Reshaping a minibinder for a SatD family protein

The target is a SatD family protein from Pleomorphochaeta sp., and the sequence used here may be just one domain of it. The binding site is mostly helical, mixing aromatic, aliphatic and charged side chains.

The target sequence: MNLNENLIAIIGDIVDSKKIPIDKRNLYQNKLKEVLSQINKRYEEEICSNFIITLGDEFQGVIKNSINLFSIIEKIEMAMDPIQLRFGIGVGPLLTQINREASIGADGPSYHRARKSIMILKNDKENIQNIYIETGNRLFNDELNAHLYWVCRTFNTWSKLQRKVVKYKIDNVDITQKEIASDLSIDQSLVSRTLKASLYLNYTSSKKAICTLIEKIRGNKCWIR

The starting binder, with 63 residues in three helices: METIKEVYKEMFDYLKKKGLSEEQVQAVMVKIAKTVVDIILTSDDITEDEVVEILLKILKELR

Backbone model:
Amino acid sequence: MNLNENLIAIIGDIVDSKKIPIDKRNLYQNKLKEVLSQINKRYEEEICSNFIITLGDEFQGVIKNSINLFSIIEKIEMAMDPIQLRFGIGVGPLLTQINREASIGADGPSYHRARKSIMILKNDKENIQNIYIETGNRLFNDELNAHLYWVCRTFNTWSKLQRKVVKYKIDNVDITQKEIASDLSIDQSLVSRTLKASLYLNYTSSKKAICTLIEKIRGNKCWIR
Amino acid sequence: METIKEVYKEMFDYLKKKGLSEEQVQAVMVKIAKTVVDIILTSDDITEDEVVEILLKILKELR
Repeated sequence: MNLNENLIAIIGDIVDSKKIPIDKRNLYQNKLKEVLSQINKRYEEEICSNFIITLGDEFQGVIKNSINLFSIIEKIEMAMDPIQLRFGIGVGPLLTQINREASIGADGPSYHRARKSIMILKNDKENIQNIYIETGNRLFNDELNAHLYWVCRTFNTWSKLQRKVVKYKIDNVDITQKEIASDLSIDQSLVSRTLKASLYLNYTSSKKAICTLIEKIRGNKCWIR
Repeated sequence: METIKEVYKEMFDYLKKKGLSEEQVQAVMVKIAKTVVDIILTSDDITEDEVVEILLKILKELR
């Protein structure tokens, strides 16, 4: 892996981890470890540094590009439901040789930006936006995070039924509303109304816009360093 | 000296004050954000001030 490439570092943690009952903390820790292991296997070709738990409820990893950024985040969020997570994302190079098996000693703008992003989220009282991106360029940060606000607002306000219905679409874009209705034992008309109320199309469109901008930025060293 | 974030917040506040539904507000904000992304992607050396100027023109037309 070329150290001069603009990569994507991701740092995540559990929101309000102190509120988790002590007797359930091992359960959620094991769930997190399991889903990160699944992510590392499923996205092996795109991962530069495996997702690992670093300290308590904090985890991190590095990916090559943004193509599967939201798929990774969504898989983690849905596996950890109802636990709310924060994700700080940093776009930029790494200064050290990438260790695929562990991110020990990893350093560089990508990690520092991911760390800054998660600190911005920790200081946000509104707690609606739980994903934040730092690129080192204020113009791109502001545009990306304007879109991310709406992506996060949509995802984090889904009802239980909306979350279930949308999960089918996220897992299989070609699934029909009839198939969802059958699996959930509900009317297809309820599936249709639930999906529309979830704002799924706007959510998907915003994710595509974000990924397109990230990939353009990553490919141009003049825009970020 | 407005920032991009400040103009987007002003747009959001205006649309909410106008009484649009959550779905309507999201549709408008996403469309504006996509338009700005397209401009950034097709411009060689666009600056933050130029994007702010574009957003302020859009906000004026919303009003």

Every structure and binding outcome here is a computer prediction, not a measurement. Each mutant is compared with the reference, the best design up to that point. Residues numbered above 100 are the target's, and the rest are the binder's.

1. Lys9, in the binder's first helix, has no lasting contact with the target. Is Lys9Gln a gain-of-affinity swap? No, predicted affinity is about the same. Gln9 finds no partner either, though Ala33's backbone gains a hydrogen bond to His147.

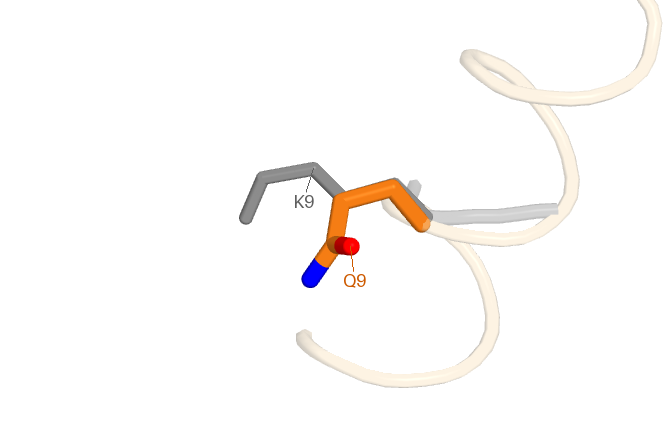
Lys9Gln, with no target residue near enough to draw; close-ups show old side chains in gray, new ones in orange and target residues in blue. Dashes in these pictures mark polar contacts in a single prediction; the text goes by what most predictions agree on, which may be fewer bonds.

2. Ile4, also in the first helix, rests against Asp142. Is the Ile4Tyr mutant a weaker or stronger partner? Weaker, the model suggests. No reliable complex emerges, perhaps because the ring is too bulky here.

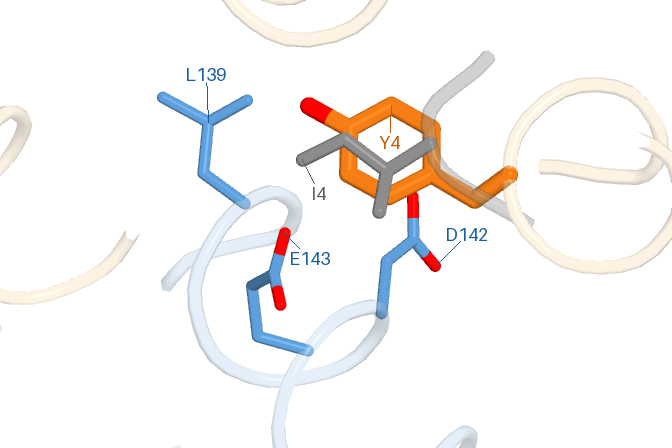
Ile4Tyr beside Leu139, Asp142 and Glu143.

3. Glu22, in the second helix, forms a salt bridge with Arg153, while Leu55, in the third, has no stable contact. Does Glu22Tyr with Leu55Lys compromise binding? No, modelled binding is intact, and the reference stays. Tyr22 meets Leu199 and Lys55 pairs with Glu143, which loses its hold on Tyr8. The gains and losses may cancel.

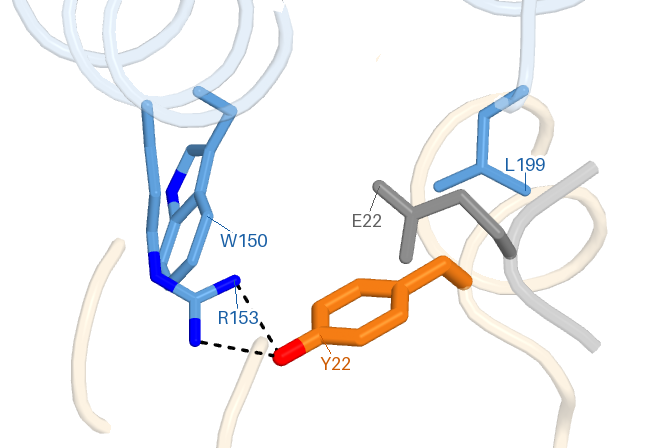
Glu22Tyr near Trp150, Arg153 and Leu199, with the old binder laid onto the new pose.

4. Tyr8, in the first helix, hydrogen-bonds to Glu143 and touches Ala146. Ala33, in the second, sits against His147. What do Tyr8Leu and Ala33Ile do to affinity? They lower it sharply in the prediction, leaving no dependable pose. Leucine lacks the ring and hydroxyl, and isoleucine may crowd His147, so either could be responsible.

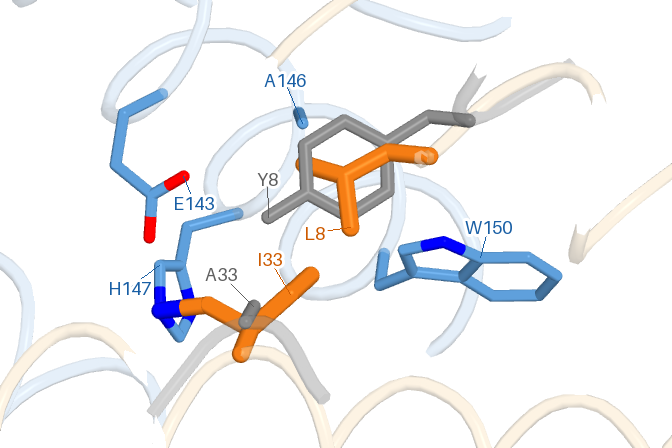
Tyr8Leu and Ala33Ile among Glu143, Ala146, His147 and Trp150.

5. Tyr8 and Glu22 still hold Glu143 and Arg153, respectively. What's the likely effect of Tyr8Glu with Glu22Gly? A large predicted loss, with no convincing complex. Glu8 would bring negative charge toward Glu143, while glycine removes a salt bridge and may loosen the helix.

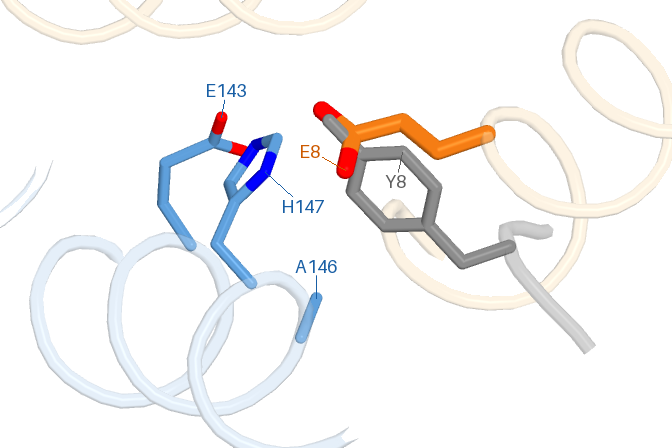
Tyr8Glu near Glu143, Ala146 and His147.

6. Asp44, in the loop after the second helix, only grazes Trp223. Does Asp44Asn improve affinity? No, computed affinity hardly moves. Asn44 makes no lasting contact, and the charge here seems dispensable.

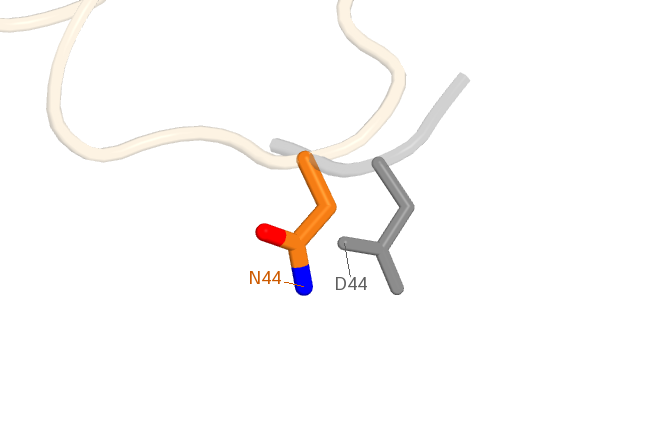
Asp44Asn, with no target residue near enough to draw.

7. Gln26, in the second helix, touches Trp150, Leu199 and Asn202 and hydrogen-bonds to Thr154. Does Gln26Leu make a weaker or stronger partner? Stronger, by prediction, and it becomes the reference. Leu26 lies against Trp150 and Asn202, while Lys5 now reaches Glu126 and Tyr149. A nonpolar neighbor for the tryptophan may outweigh the lost hydrogen bond.

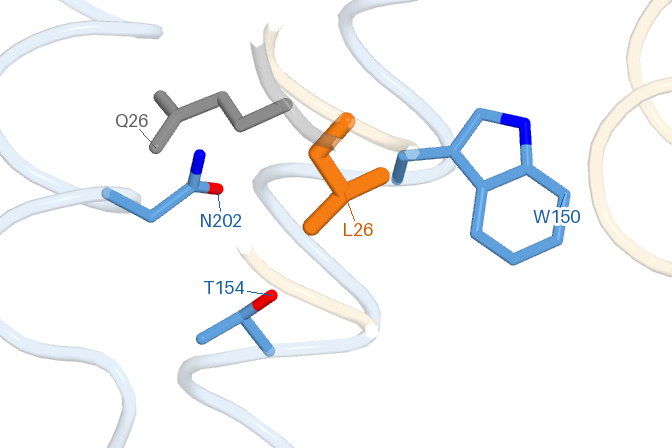
Gln26Leu by Trp150, Thr154 and Asn202, with the old binder laid onto the new pose.

8. Thr47, in the loop before the third helix, just brushes Leu139. Does Thr47Val compromise binding? Yes, predicted binding drops. Val47 makes the same faint contact, but Lys5 loses its new partners. The local contacts don't explain this, though threonine's hydroxyl may help cap the third helix.

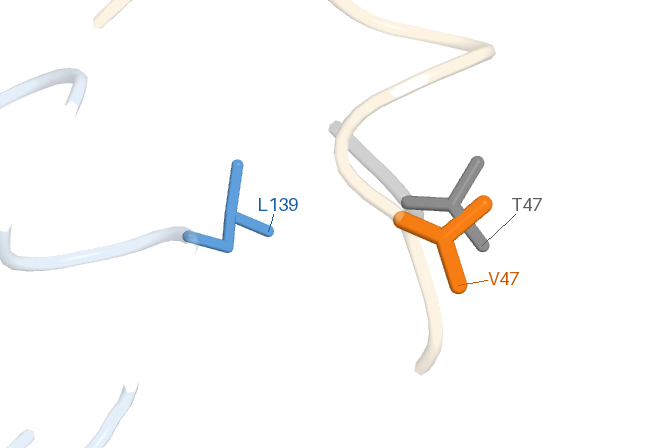
Thr47Val near Leu139, with the old binder laid onto the new pose.

9. Phe12, in the first helix, leans on Trp150. In the second, Val36 meets Glu143 and Val37 meets Leu213. What do Phe12Met, Val36His and Val37Arg do to affinity? Predicted affinity falls steeply, and no trustworthy pose remains. Losing a ring or forcing larger polar groups into the interface could each be costly.

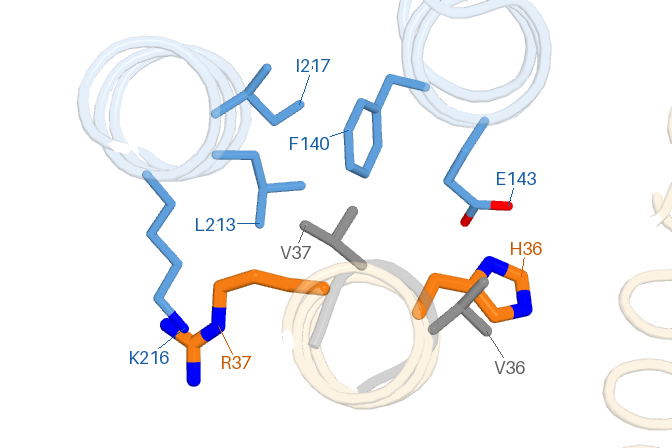
Val36His and Val37Arg near Phe140, Glu143, Leu213, Lys216 and Ile217, with the mutant laid onto the earlier pose.

10. Phe12 has its ring against Trp150. What's the likely effect of Phe12Ile alone? A large loss in modelled binding, without a credible complex. Isoleucine is hydrophobic too, so the ring's shape and reach probably matter, whether for meeting Trp150 or supporting the binder's fold.

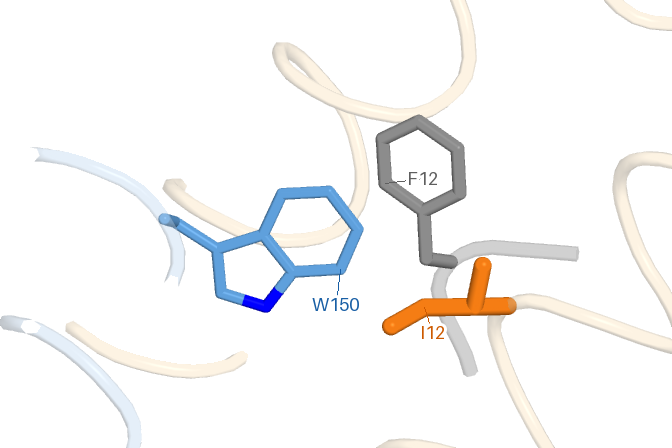
Phe12Ile beside Trp150.

11. In the current reference, Lys9 forms a salt bridge with Glu126 and touches Tyr149 and Trp150. Ile40, in the second helix, contacts Leu139 and Phe140. Is Lys9Glu with Ile40Val a gain in affinity? No, predicted affinity is far lower. Glu9 loses its contacts, and Val40 keeps only Phe140. Repulsion from Glu126 and thinner packing are both plausible causes.

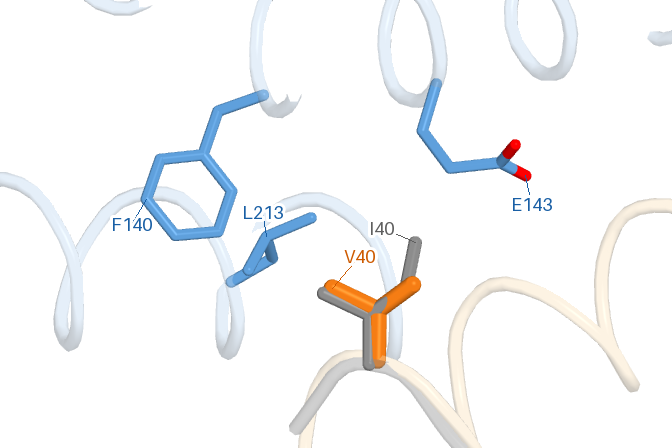
Ile40Val near Phe140, Glu143 and Leu213, with the old binder laid onto the new pose.

12. Met29, in the second helix, lies against Trp150. Is Met29Val a weaker or stronger partner? Stronger, the model indicates, so it takes over as the reference. Val29 keeps that contact, while Tyr8 gains Trp150 and Phe12 gains Arg153. The smaller side chain may let both rings settle closer.

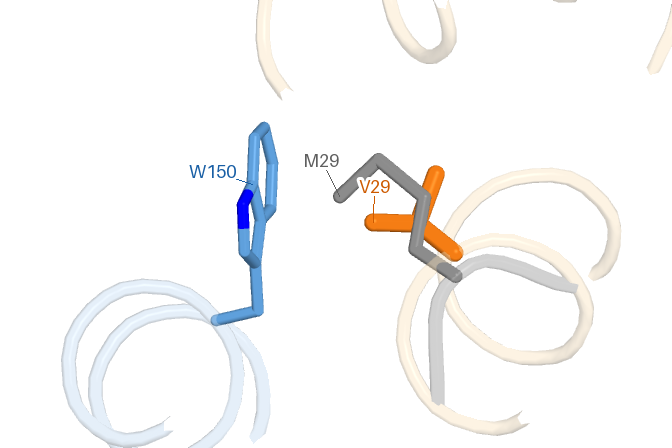
Met29Val against Trp150, with the old binder laid onto the new pose.

13. Val37 now touches Glu143, Ala209 and Leu213. Does Val37Ile compromise binding? No, it strengthens predicted binding and is carried forward. Ile37 meets His147, Ala209, Ile210 and Leu213, so its extra carbon probably fills a largely hydrophobic hollow better.

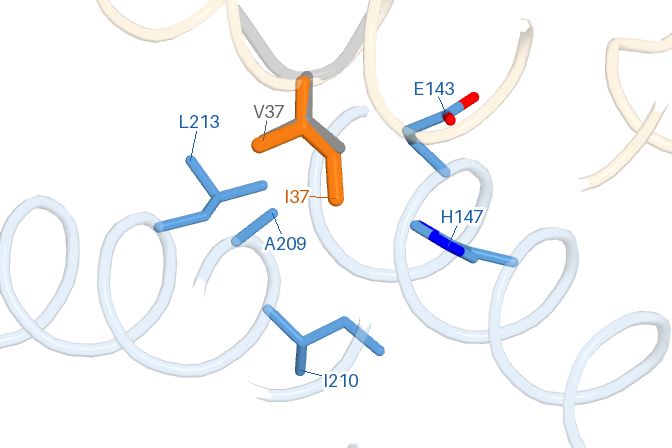
Val37Ile among Glu143, His147, Ala209, Ile210 and Leu213.

14. Asp44 still only skims Trp223. What does Asp44Met do to affinity? It lowers computed affinity greatly. Met44 finds no partner, and distant Tyr8 and Lys9 lose Trp150. Local contacts offer no explanation, but methionine may disturb a loop shape that aspartate and asparagine allow.

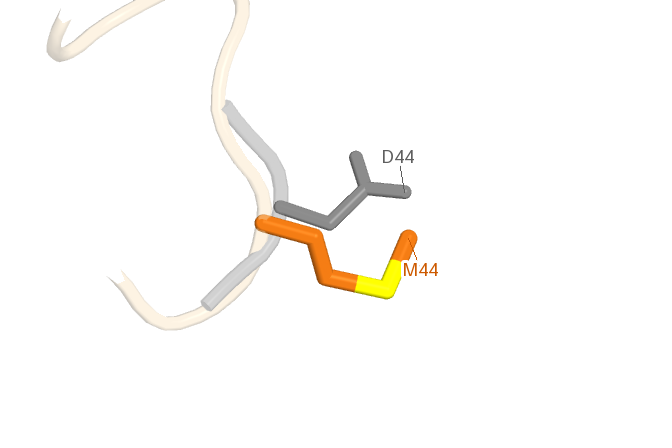
Asp44Met, with the old binder laid onto the new pose and no target residue near enough to draw.

15. Lys9 holds Glu126, Tyr149 and Trp150, and Asp44 grazes Trp223. Leu41, late in the second helix, touches Thr212, Leu213 and Lys216, with a backbone hydrogen bond to the last. What's the likely effect of Lys9Gln, Leu41Val and Asp44Gly? No real predicted change, so the reference stands. Val41 and Gly44 preserve the old contacts, while Gln9 retains only Trp150, suggesting that the salt bridge is not essential.

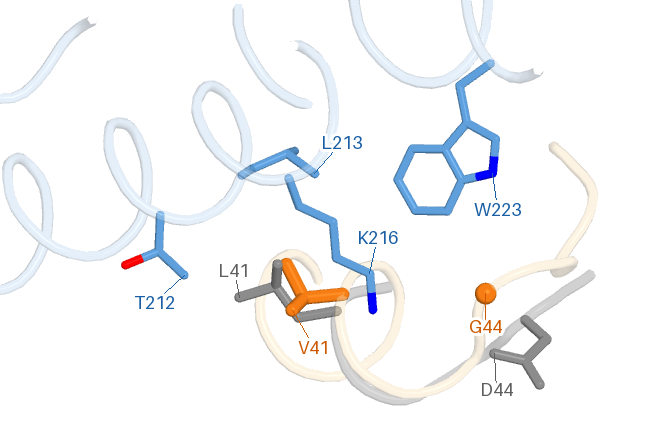
Leu41Val and Asp44Gly near Thr212, Leu213, Lys216 and Trp223.

16. Leu20, in the first loop, has no stable contact. Val30, in the second helix, touches Trp150, and Leu41 meets Thr212, Leu213 and Lys216. Do Leu20Lys, Val30Asn and Leu41Val together improve affinity? Yes, predicted affinity rises, and all three are kept. Asn30 stays against Trp150 and adds a hydrogen bond to Thr154, while the other two positions' contacts are unchanged. That bond may help, but no mutant tests it alone.

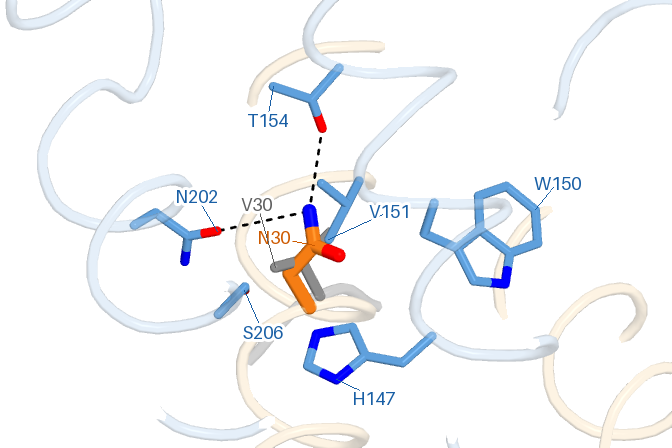
Val30Asn among His147, Trp150, Val151, Thr154, Asn202 and Ser206.

17. In the second helix, Glu23 lightly brushes Ala197 and Leu199, and Lys34 rests on Ser205 and Ala209. Do Glu23Arg and Lys34Arg make a weaker or stronger partner? Stronger, as modelled, and both are kept. Arg23 settles against Ala197 and Leu199. Arg34 keeps lysine's contacts, reaches His147 and hydrogen-bonds to Asn202 and Ser206. Its branched, donor-rich tip seems suited to this polar patch, though either swap could drive the gain.

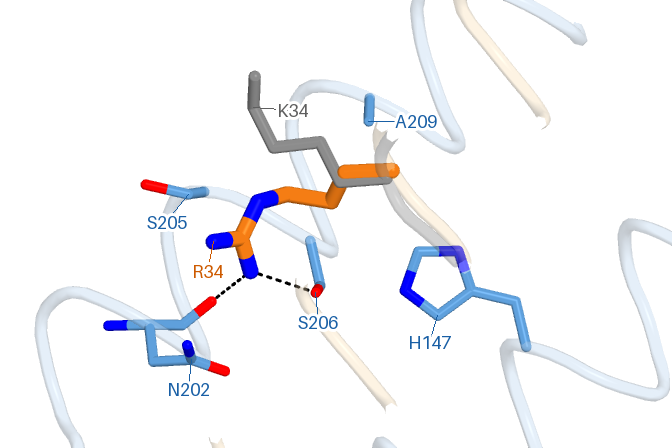
Lys34Arg among His147, Asn202, Ser205, Ser206 and Ala209.

That last mutant is the best overall, predicted to bind far better than the start. It carries Leu20Lys, Glu23Arg, Gln26Leu, Met29Val, Val30Asn, Lys34Arg, Val37Ile and Leu41Val.

Its sequence: METIKEVYKEMFDYLKKKGKSERQVLAVVNKIARTVIDIIVTSDDITEDEVVEILLKILKELR

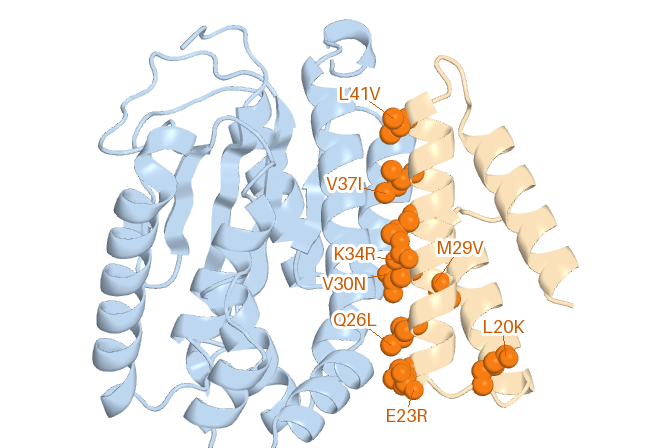
The final complex, with the target pale blue, the binder pale orange and changed side chains as orange spheres.

So what does this target want? The predictions favor close packing around its Trp150, with phenylalanine at binder position 12, leucine at 26 and a compact valine at 29. Tyr8 joins that cluster and hydrogen-bonds to Glu143, although it was only ever replaced alongside other swaps. Farther along, they favor isoleucine at 37 against Ala209, Ile210 and Leu213, with Ile40 covering Leu139 and Phe140. The favored combinations also supply hydrogen-bonding groups, Asn30 for Thr154 and Arg34 for Asn202 and Ser206, plus a long Arg23 beside Leu199.

The predictions argue against tyrosine at 4, isoleucine at 12, methionine at 44 and valine at 47, even though those last two loop positions scarcely meet the target. Less certainly, since the swaps came in groups, they discourage acids at 8 or 9, extra bulk at 33, large polar residues at 36 and 37, and a shorter side chain at 40.